Mutating a nanobody against a YafQ family toxin

The starting design is a nanobody (VHH) that sits across helices and strands of its target, a YafQ family toxin from a type II toxin-antitoxin system.

Target sequence: MMRIVQPSLFKKDVKRMRKRGKDLEKLKVVIQHLVAGDTLPVRNKDHALSGNWAGWRDCHIEPDWLLLYQVTEEALILGRTGTHADLF

Starting design: EVQLLESGGGLVQPGGSLRLSCAASGFTLNIYEMSWVRQAPGKGPEWVSGIIAIINLTYYADSVKGRFTISRDNSKNTLYLQMNSLRAEDTAVYYCAKDAVLTGGRIIYEYRGQGTLVTVSS

Predicted starting complex, target first:
Amino acid sequence: MMRIVQPSLFKKDVKRMRKRGKDLEKLKVVIQHLVAGDTLPVRNKDHALSGNWAGWRDCHIEPDWLLLYQVTEEALILGRTGTHADLF
Amino acid sequence: EVQLLESGGGLVQPGGSLRLSCAASGFTLNIYEMSWVRQAPGKGPEWVSGIIAIINLTYYADSVKGRFTISRDNSKNTLYLQMNSLRAEDTAVYYCAKDAVLTGGRIIYEYRGQGTLVTVSS
């Protein structure tokens, strides 16, 4: 089972989404799947990123709520979360 | 200044239970990730359990899943580890740790307390 690493910027992103009234349970469920090494459901549109984000993955908590993450040998790294406008 | 004080260890028979406490000062538990890490005599550290406070997520090493429960009491700024069905291989010094750092592909914990010894023996 992978350990989770949270940079400070991710924690700020989560606080922002909570203040907007987003349901953090949806984020928790996706993270639980990732920590377990499960394949995400199709509706999460999980995919690899390229360019400046090469090595990272993007999945959708909701249509305009993204989780950017990376899986290494030791850890699940939670990079960013937010809308397309927040992150790009 | 961050300080962590572990307590609640002791001698217990196999199958027994203990509850460990980690009193935190210098920061609030309700924002940070916290972990329990144990170190058996002559061995390296082994991560046991973690809690990610902001999304209220708990997770466990496979070796303790179903037997140990991590929890917190934010009013006391204290982290707990309830350990049930203890086995000889659970014998170790238990530390709590705030956050984890990824260095050279390895997770590094900085312990702030002396830990609490759990001995599981007949």

Numbering runs sequentially along each chain, without an antibody scheme. The binder's CDR2 lays Ile54, Ile55 and Leu57 against the target's helices, and Ile52 and Tyr59 against target Ile4. In CDR1, Glu33 hydrogen-bonds to target Gln6. In CDR3, Asp99 pairs with target Lys11, while Leu102 and Ile107 reach the strands. All structures and binding changes here come from a model's predictions, with nothing measured. The best design so far serves as the baseline for each variant.

1. What does N56W do in CDR2, where Asn56 has a backbone hydrogen bond with target Lys28? The predicted effect is negative, and the mutation is dropped. Trp56 keeps that bond and adds no contact, so its large ring may be bulk that this spot cannot use.

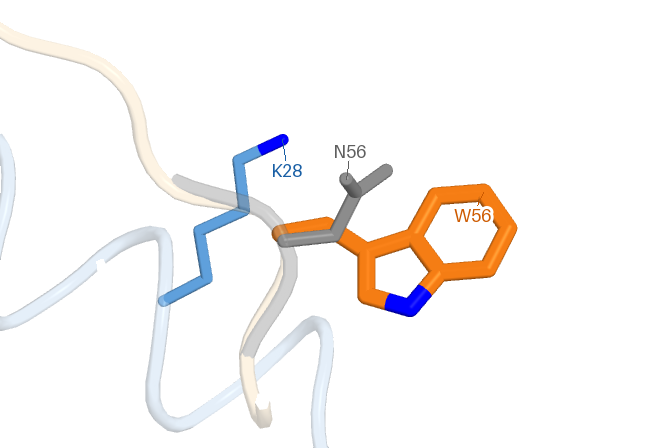
N56W is shown by target Lys28, with the old side chain gray, the new one orange and the target blue. Only one of the repeated predictions is pictured each time, with dashes for its possible hydrogen bonds; a bond that most other predictions lack is treated as absent in the text.

2. How does I31D fare, given that binder Ile31 only grazes target Lys11 and Lys15? Its predicted effect is positive, making this the baseline. Asp31 also just brushes those lysines, while binder Ile55 gains contact with target Leu24. A carboxylate probably suits the positively charged patch better than a hydrocarbon does.

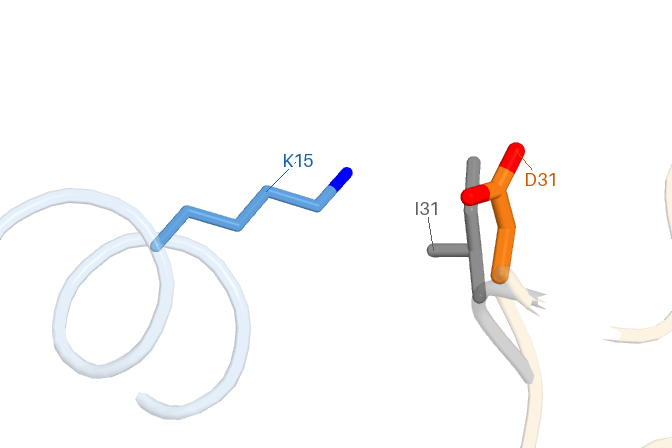
I31D is shown beside target Lys15.

3. What comes of Y32S/I54L, when Tyr32 skims target Lys11 and Ile54 rests on target Val14, Lys15 and Arg18? The pair has a positive predicted effect and joins I31D in the baseline. Ser32 has no lasting contact, and Leu54 lies against target Lys11, Val14 and Lys15. Binder Asp31 now presses on target Lys15, and binder Tyr109 hydrogen-bonds to target Arg3. Leucine may fit the helix better, though either mutation could be responsible.

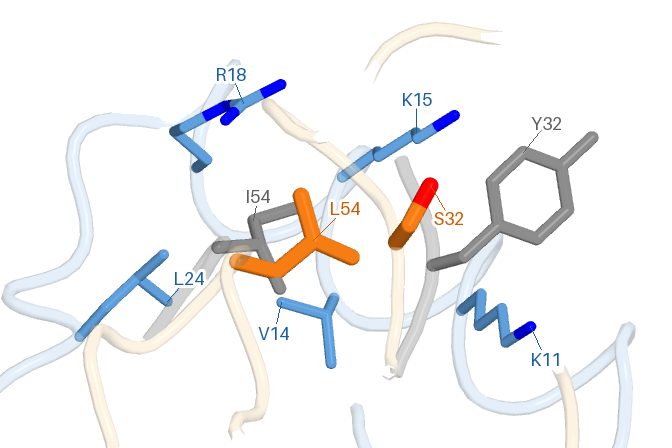
Y32S/I54L appears with target Lys11, Val14, Lys15, Arg18 and Leu24.

4. Does N56S matter, shortening the residue that shares a backbone hydrogen bond with target Lys28? The predicted effect is neutral, so Asn56 stays. Serine preserves the bond, which presumably depends little on the asparagine side chain.

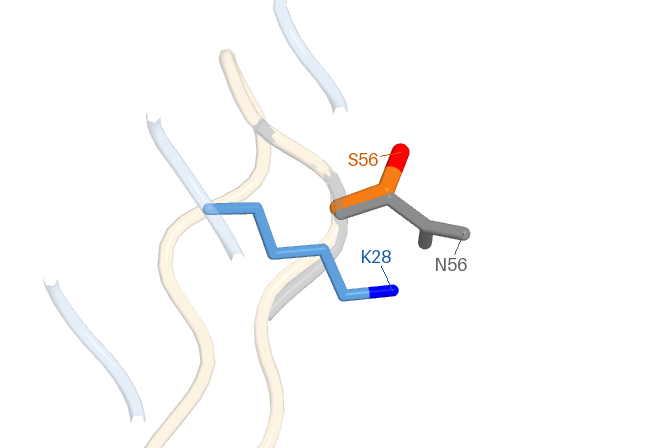
N56S is drawn next to target Lys28.

5. What about E33N/Y59F? Glu33 hydrogen-bonds to target Gln6, while Tyr59 lies on target Arg3, Ile4 and Val35 and bonds to the Ile4 backbone. The predicted effect is strongly negative, and neither mutation is kept. The binder cannot be placed reliably on the target, so contacts offer no explanation.

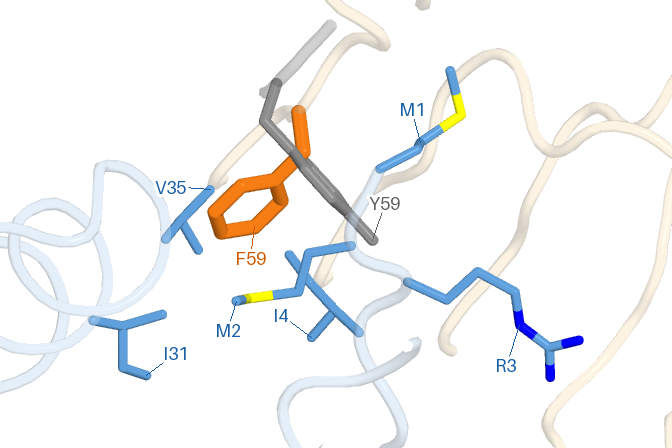
Y59F is shown among target Met1, Met2, Arg3, Ile4, Ile31 and Val35.

6. What happens with I107V/E110D in CDR3, where Ile107 covers target Arg3, Val5, Glu74 and Ala75 and Glu110 has no stable partner? With a neutral predicted effect, the baseline stands. Val107 holds target Arg3 and Glu74, and Asp110 remains unengaged, suggesting that the rest of isoleucine's reach is dispensable.

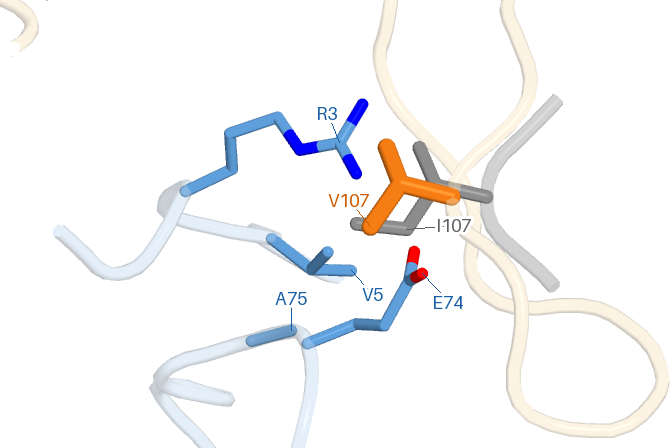
I107V appears with target Arg3, Val5, Glu74 and Ala75.

7. And N56E/I107V, which trims the same isoleucine and puts an acid at the backbone link to target Lys28? The predicted effect is again neutral, and the baseline is unchanged. Glu56 keeps the link but forms no salt bridge. Val107 touches target Arg3 and has a backbone hydrogen bond with target Glu74. Binder Tyr109 loses its bond to target Arg3, apparently at little cost.

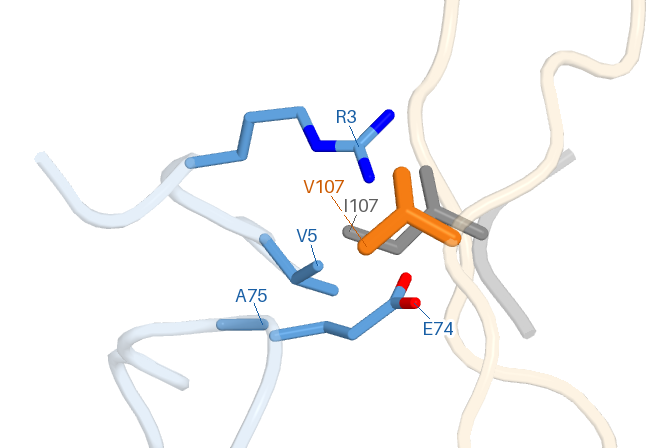
I107V is drawn against target Arg3, Val5, Glu74 and Ala75.

8. What follows when D99F/I107Y puts aromatic rings in place of Asp99, salt-bridged to target Lys11, and Ile107, seated around target Arg3 and Glu74? A strongly negative predicted effect rules the pair out. Phe99 only grazes target Arg3, while Tyr107 hydrogen-bonds to that arginine and touches target Val5. Binder Asp31, Ile55 and Leu102 lose packing against target Lys15, Lys28 and Ile77, respectively. The missing charge pair, the added bulk or both may unsettle the interface.

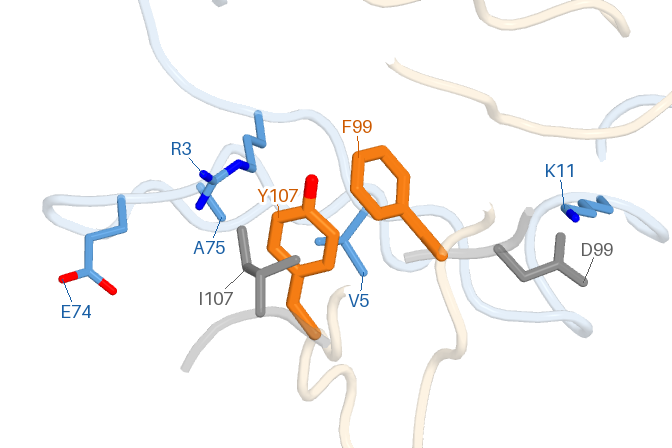
D99F/I107Y is shown with target Arg3, Val5, Lys11, Glu74 and Ala75.

9. How does Y59L/I107W play out, changing both Tyr59, on target Arg3, Ile4 and Val35, and Ile107, which shares that arginine? Here the predicted effect is strongly negative, and the baseline holds. Leu59 retains target Ile4 and Val35 but loses Arg3 and the backbone hydrogen bond. Trp107 meets only target Arg3 and Val5, and binder Leu102 leaves target Ile77. Leucine may cover too little, or tryptophan may displace CDR3.

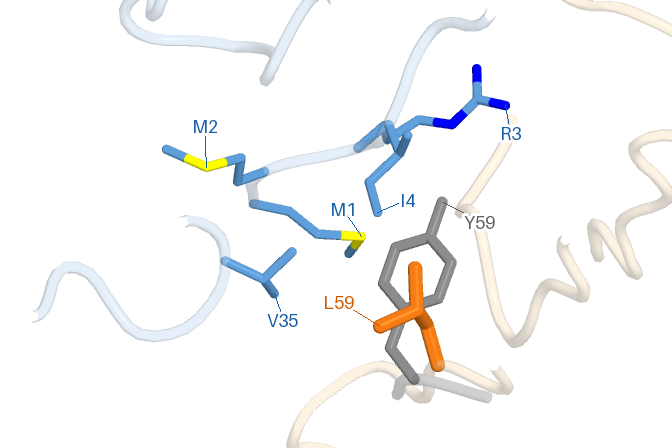
Y59L appears beside target Met1, Met2, Arg3, Ile4 and Val35.

10. What do the charges of L54E/A100R do, where Leu54 rests on target Lys11, Val14 and Lys15 and Ala100 brushes target Ile4, Val5 and Gln6? Their predicted effect is strongly negative, so both are discarded. Glu54 keeps target Lys11 and Val14, and Arg100 finds no steady partner. Binder Asp31 loses its packing and salt bridge with target Lys15, binder Asp99 switches from target Lys11 to Arg3, and binder Val101 meets target Val5. The new charges seem to disrupt the existing pairings along the helix.

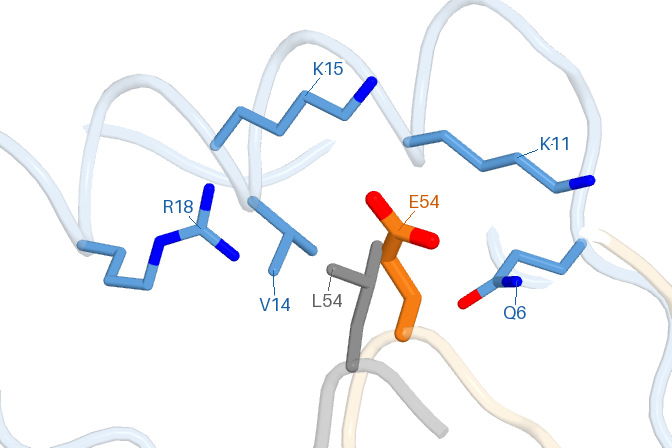
L54E is drawn with target Gln6, Lys11, Val14, Lys15 and Arg18.

11. What if D99E/I107E lengthens the acid paired with target Lys11 and replaces the isoleucine over target Arg3, Val5, Glu74 and Ala75? The predicted effect is negative, leaving the baseline in place. Glu99 keeps the salt bridge, but Glu107 makes no lasting contact, and binder Tyr109 loses its bond to target Arg3. Position 107 looks the likelier cause, since an acid would be poorly suited near target Val5 and Glu74, but this variant does not isolate it.

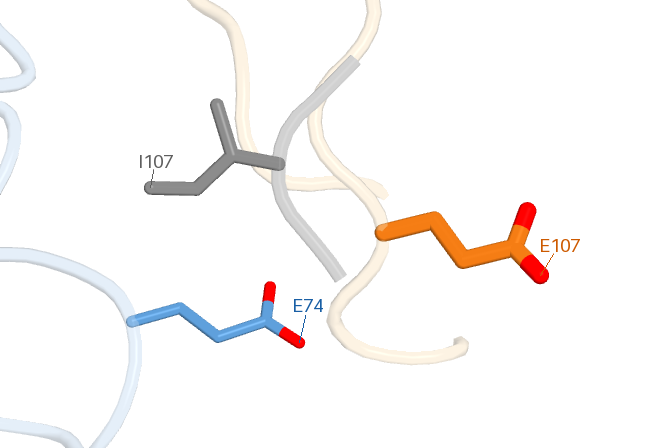
I107E is shown near target Glu74, with the old binder overlaid on the new pose.

12. Does S32D/A53P change anything, given that neither Ser32 nor Ala53 steadily touches the target? Its predicted effect is neutral, and it is not carried forward. Asp32 forms a salt bridge with target Lys11 as binder Asp99 loses its own, and Pro53 stays out of contact. One acid may simply stand in for the other.

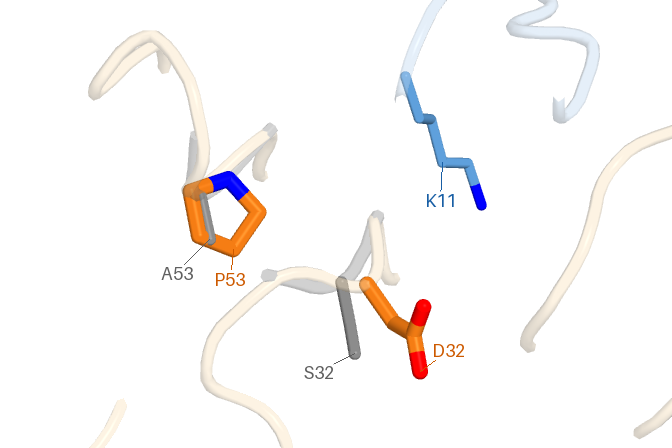
S32D/A53P appears with target Lys11.

13. What does L57T do where Leu57 nestles against target Lys28, Ile31 and Gln32? This single mutation has a strongly negative predicted effect, so leucine stays. Thr57 only skims target Lys28 and Gln32, while binder Asp31 and Ile55 lose packing against target Lys15 and Lys28, respectively. Threonine is probably too short and polar to anchor CDR2 on this helix.

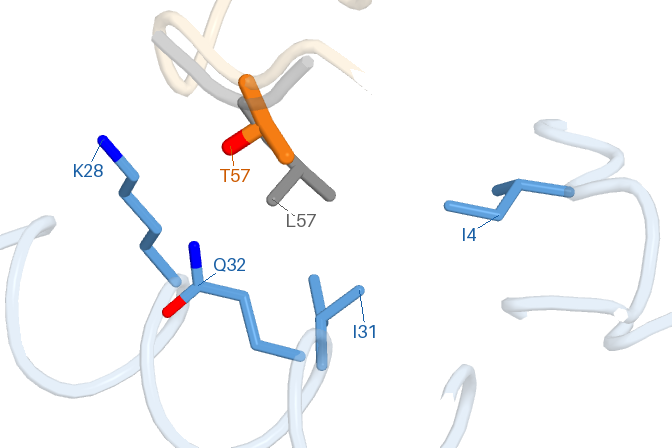
L57T is drawn among target Ile4, Lys28, Ile31 and Gln32.

14. How does E33Q/I107Y fare, altering Glu33 at target Gln6 and Ile107 at target Arg3, Val5, Glu74 and Ala75? The predicted effect is strongly negative, and the variant is set aside. Gln33 bonds to the backbone of target Ile4 instead. Tyr107 keeps isoleucine's partners and adds a bond to the backbone of target Glu74, but binder Ile52 leaves target Gln6 and binder Tyr109 loses its bond to target Arg3. These exchanges do not readily explain so large a drop.

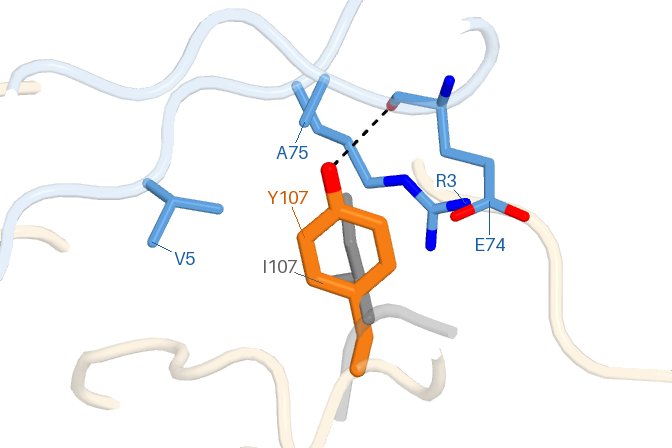
I107Y is shown against target Arg3, Val5, Glu74 and Ala75.

15. What about L102M/Y109A, where Leu102 leans on target Ile77 and Tyr109 hydrogen-bonds to target Arg3? Together they have a strongly negative predicted effect and are not retained. Neither new residue holds a contact. Binder Ile107 also loses target Val5 and Glu74, and binder Tyr59 loses target Val35, so one or both original residues may help seat the binder along the strands.

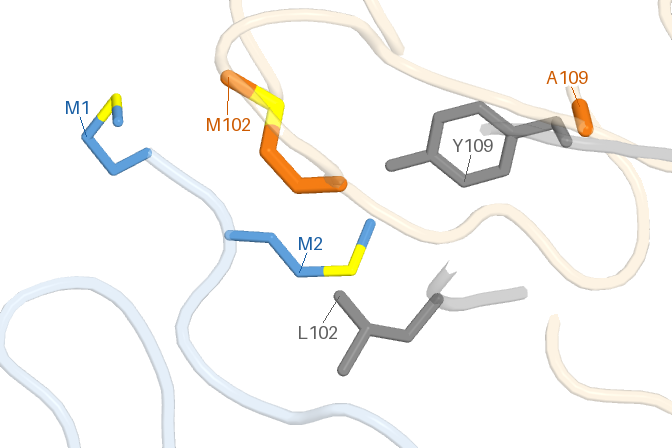
L102M/Y109A appears near target Met1 and Met2, with the old binder overlaid on the new pose.

16. What results from E33I/I107V, which replaces the acid bonded to target Gln6 and trims the isoleucine over target Arg3, Val5, Glu74 and Ala75? The predicted effect is positive, and both mutations enter the baseline. Ile33 lies against target Ile4 and Gln6, and Val107 against target Arg3 and Glu74. Binder Asp31 gains a backbone hydrogen bond with target Gln6, and binder Ile55 reaches target Ile31. Meanwhile binder Ile52 leaves target Gln6, and binder Tyr59 gives up target Arg3 and its bond to target Ile4. Since earlier variants with I107V are neutral, nonpolar packing by Ile33 is a plausible cause, although E33I is never tested alone.

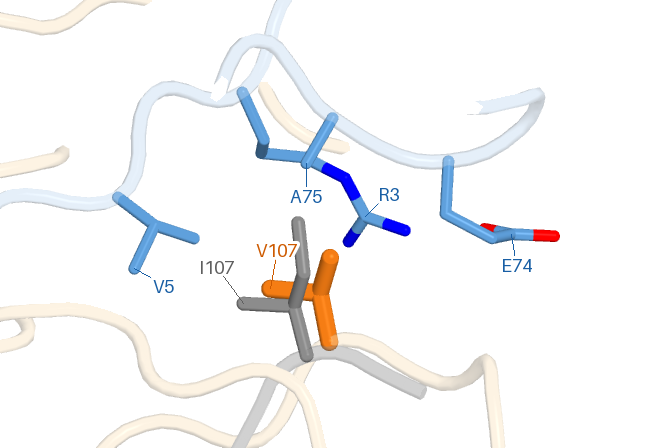
I107V is shown beside target Arg3, Val5, Glu74 and Ala75.

The best design overall carries I31D/Y32S/E33I/I54L/I107V. Relative to the start, the predicted effect is strongly positive, and the interface is modelled with confidence.

Final design: EVQLLESGGGLVQPGGSLRLSCAASGFTLNDSIMSWVRQAPGKGPEWVSGIIALINLTYYADSVKGRFTISRDNSKNTLYLQMNSLRAEDTAVYYCAKDAVLTGGRVIYEYRGQGTLVTVSS

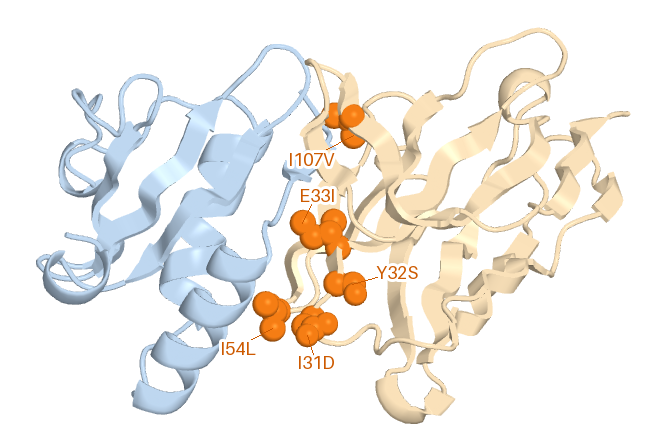
The whole final complex has the target in pale blue, the binder in pale orange and the side chains changed from the start as orange spheres.

Against this target, the predictions favor a largely hydrophobic binder face. Leu54 lies by target Val14, Ile55 and Leu57 cover target Lys28 and Ile31, and Ile33, Ile52 and Tyr59 gather around target Ile4. The evidence for an individual anchor is clearest for Leu57. They also favor an acid at binder position 31, facing target Lys15, a small polar residue at 56, and valine or isoleucine at 107, against target Arg3 and Glu74.

In the binder, the predictions argue against threonine at 57 and tryptophan at 56. Less certainly, because the mutations come in pairs, they disfavor aromatic or acidic residues at 107, amides at 33, charges at 54 and 100, and replacing Tyr59, Asp99, Leu102 or Tyr109. Individual hydrogen bonds and salt bridges appear exchangeable, so well-fitted nonpolar packing is the first thing to preserve.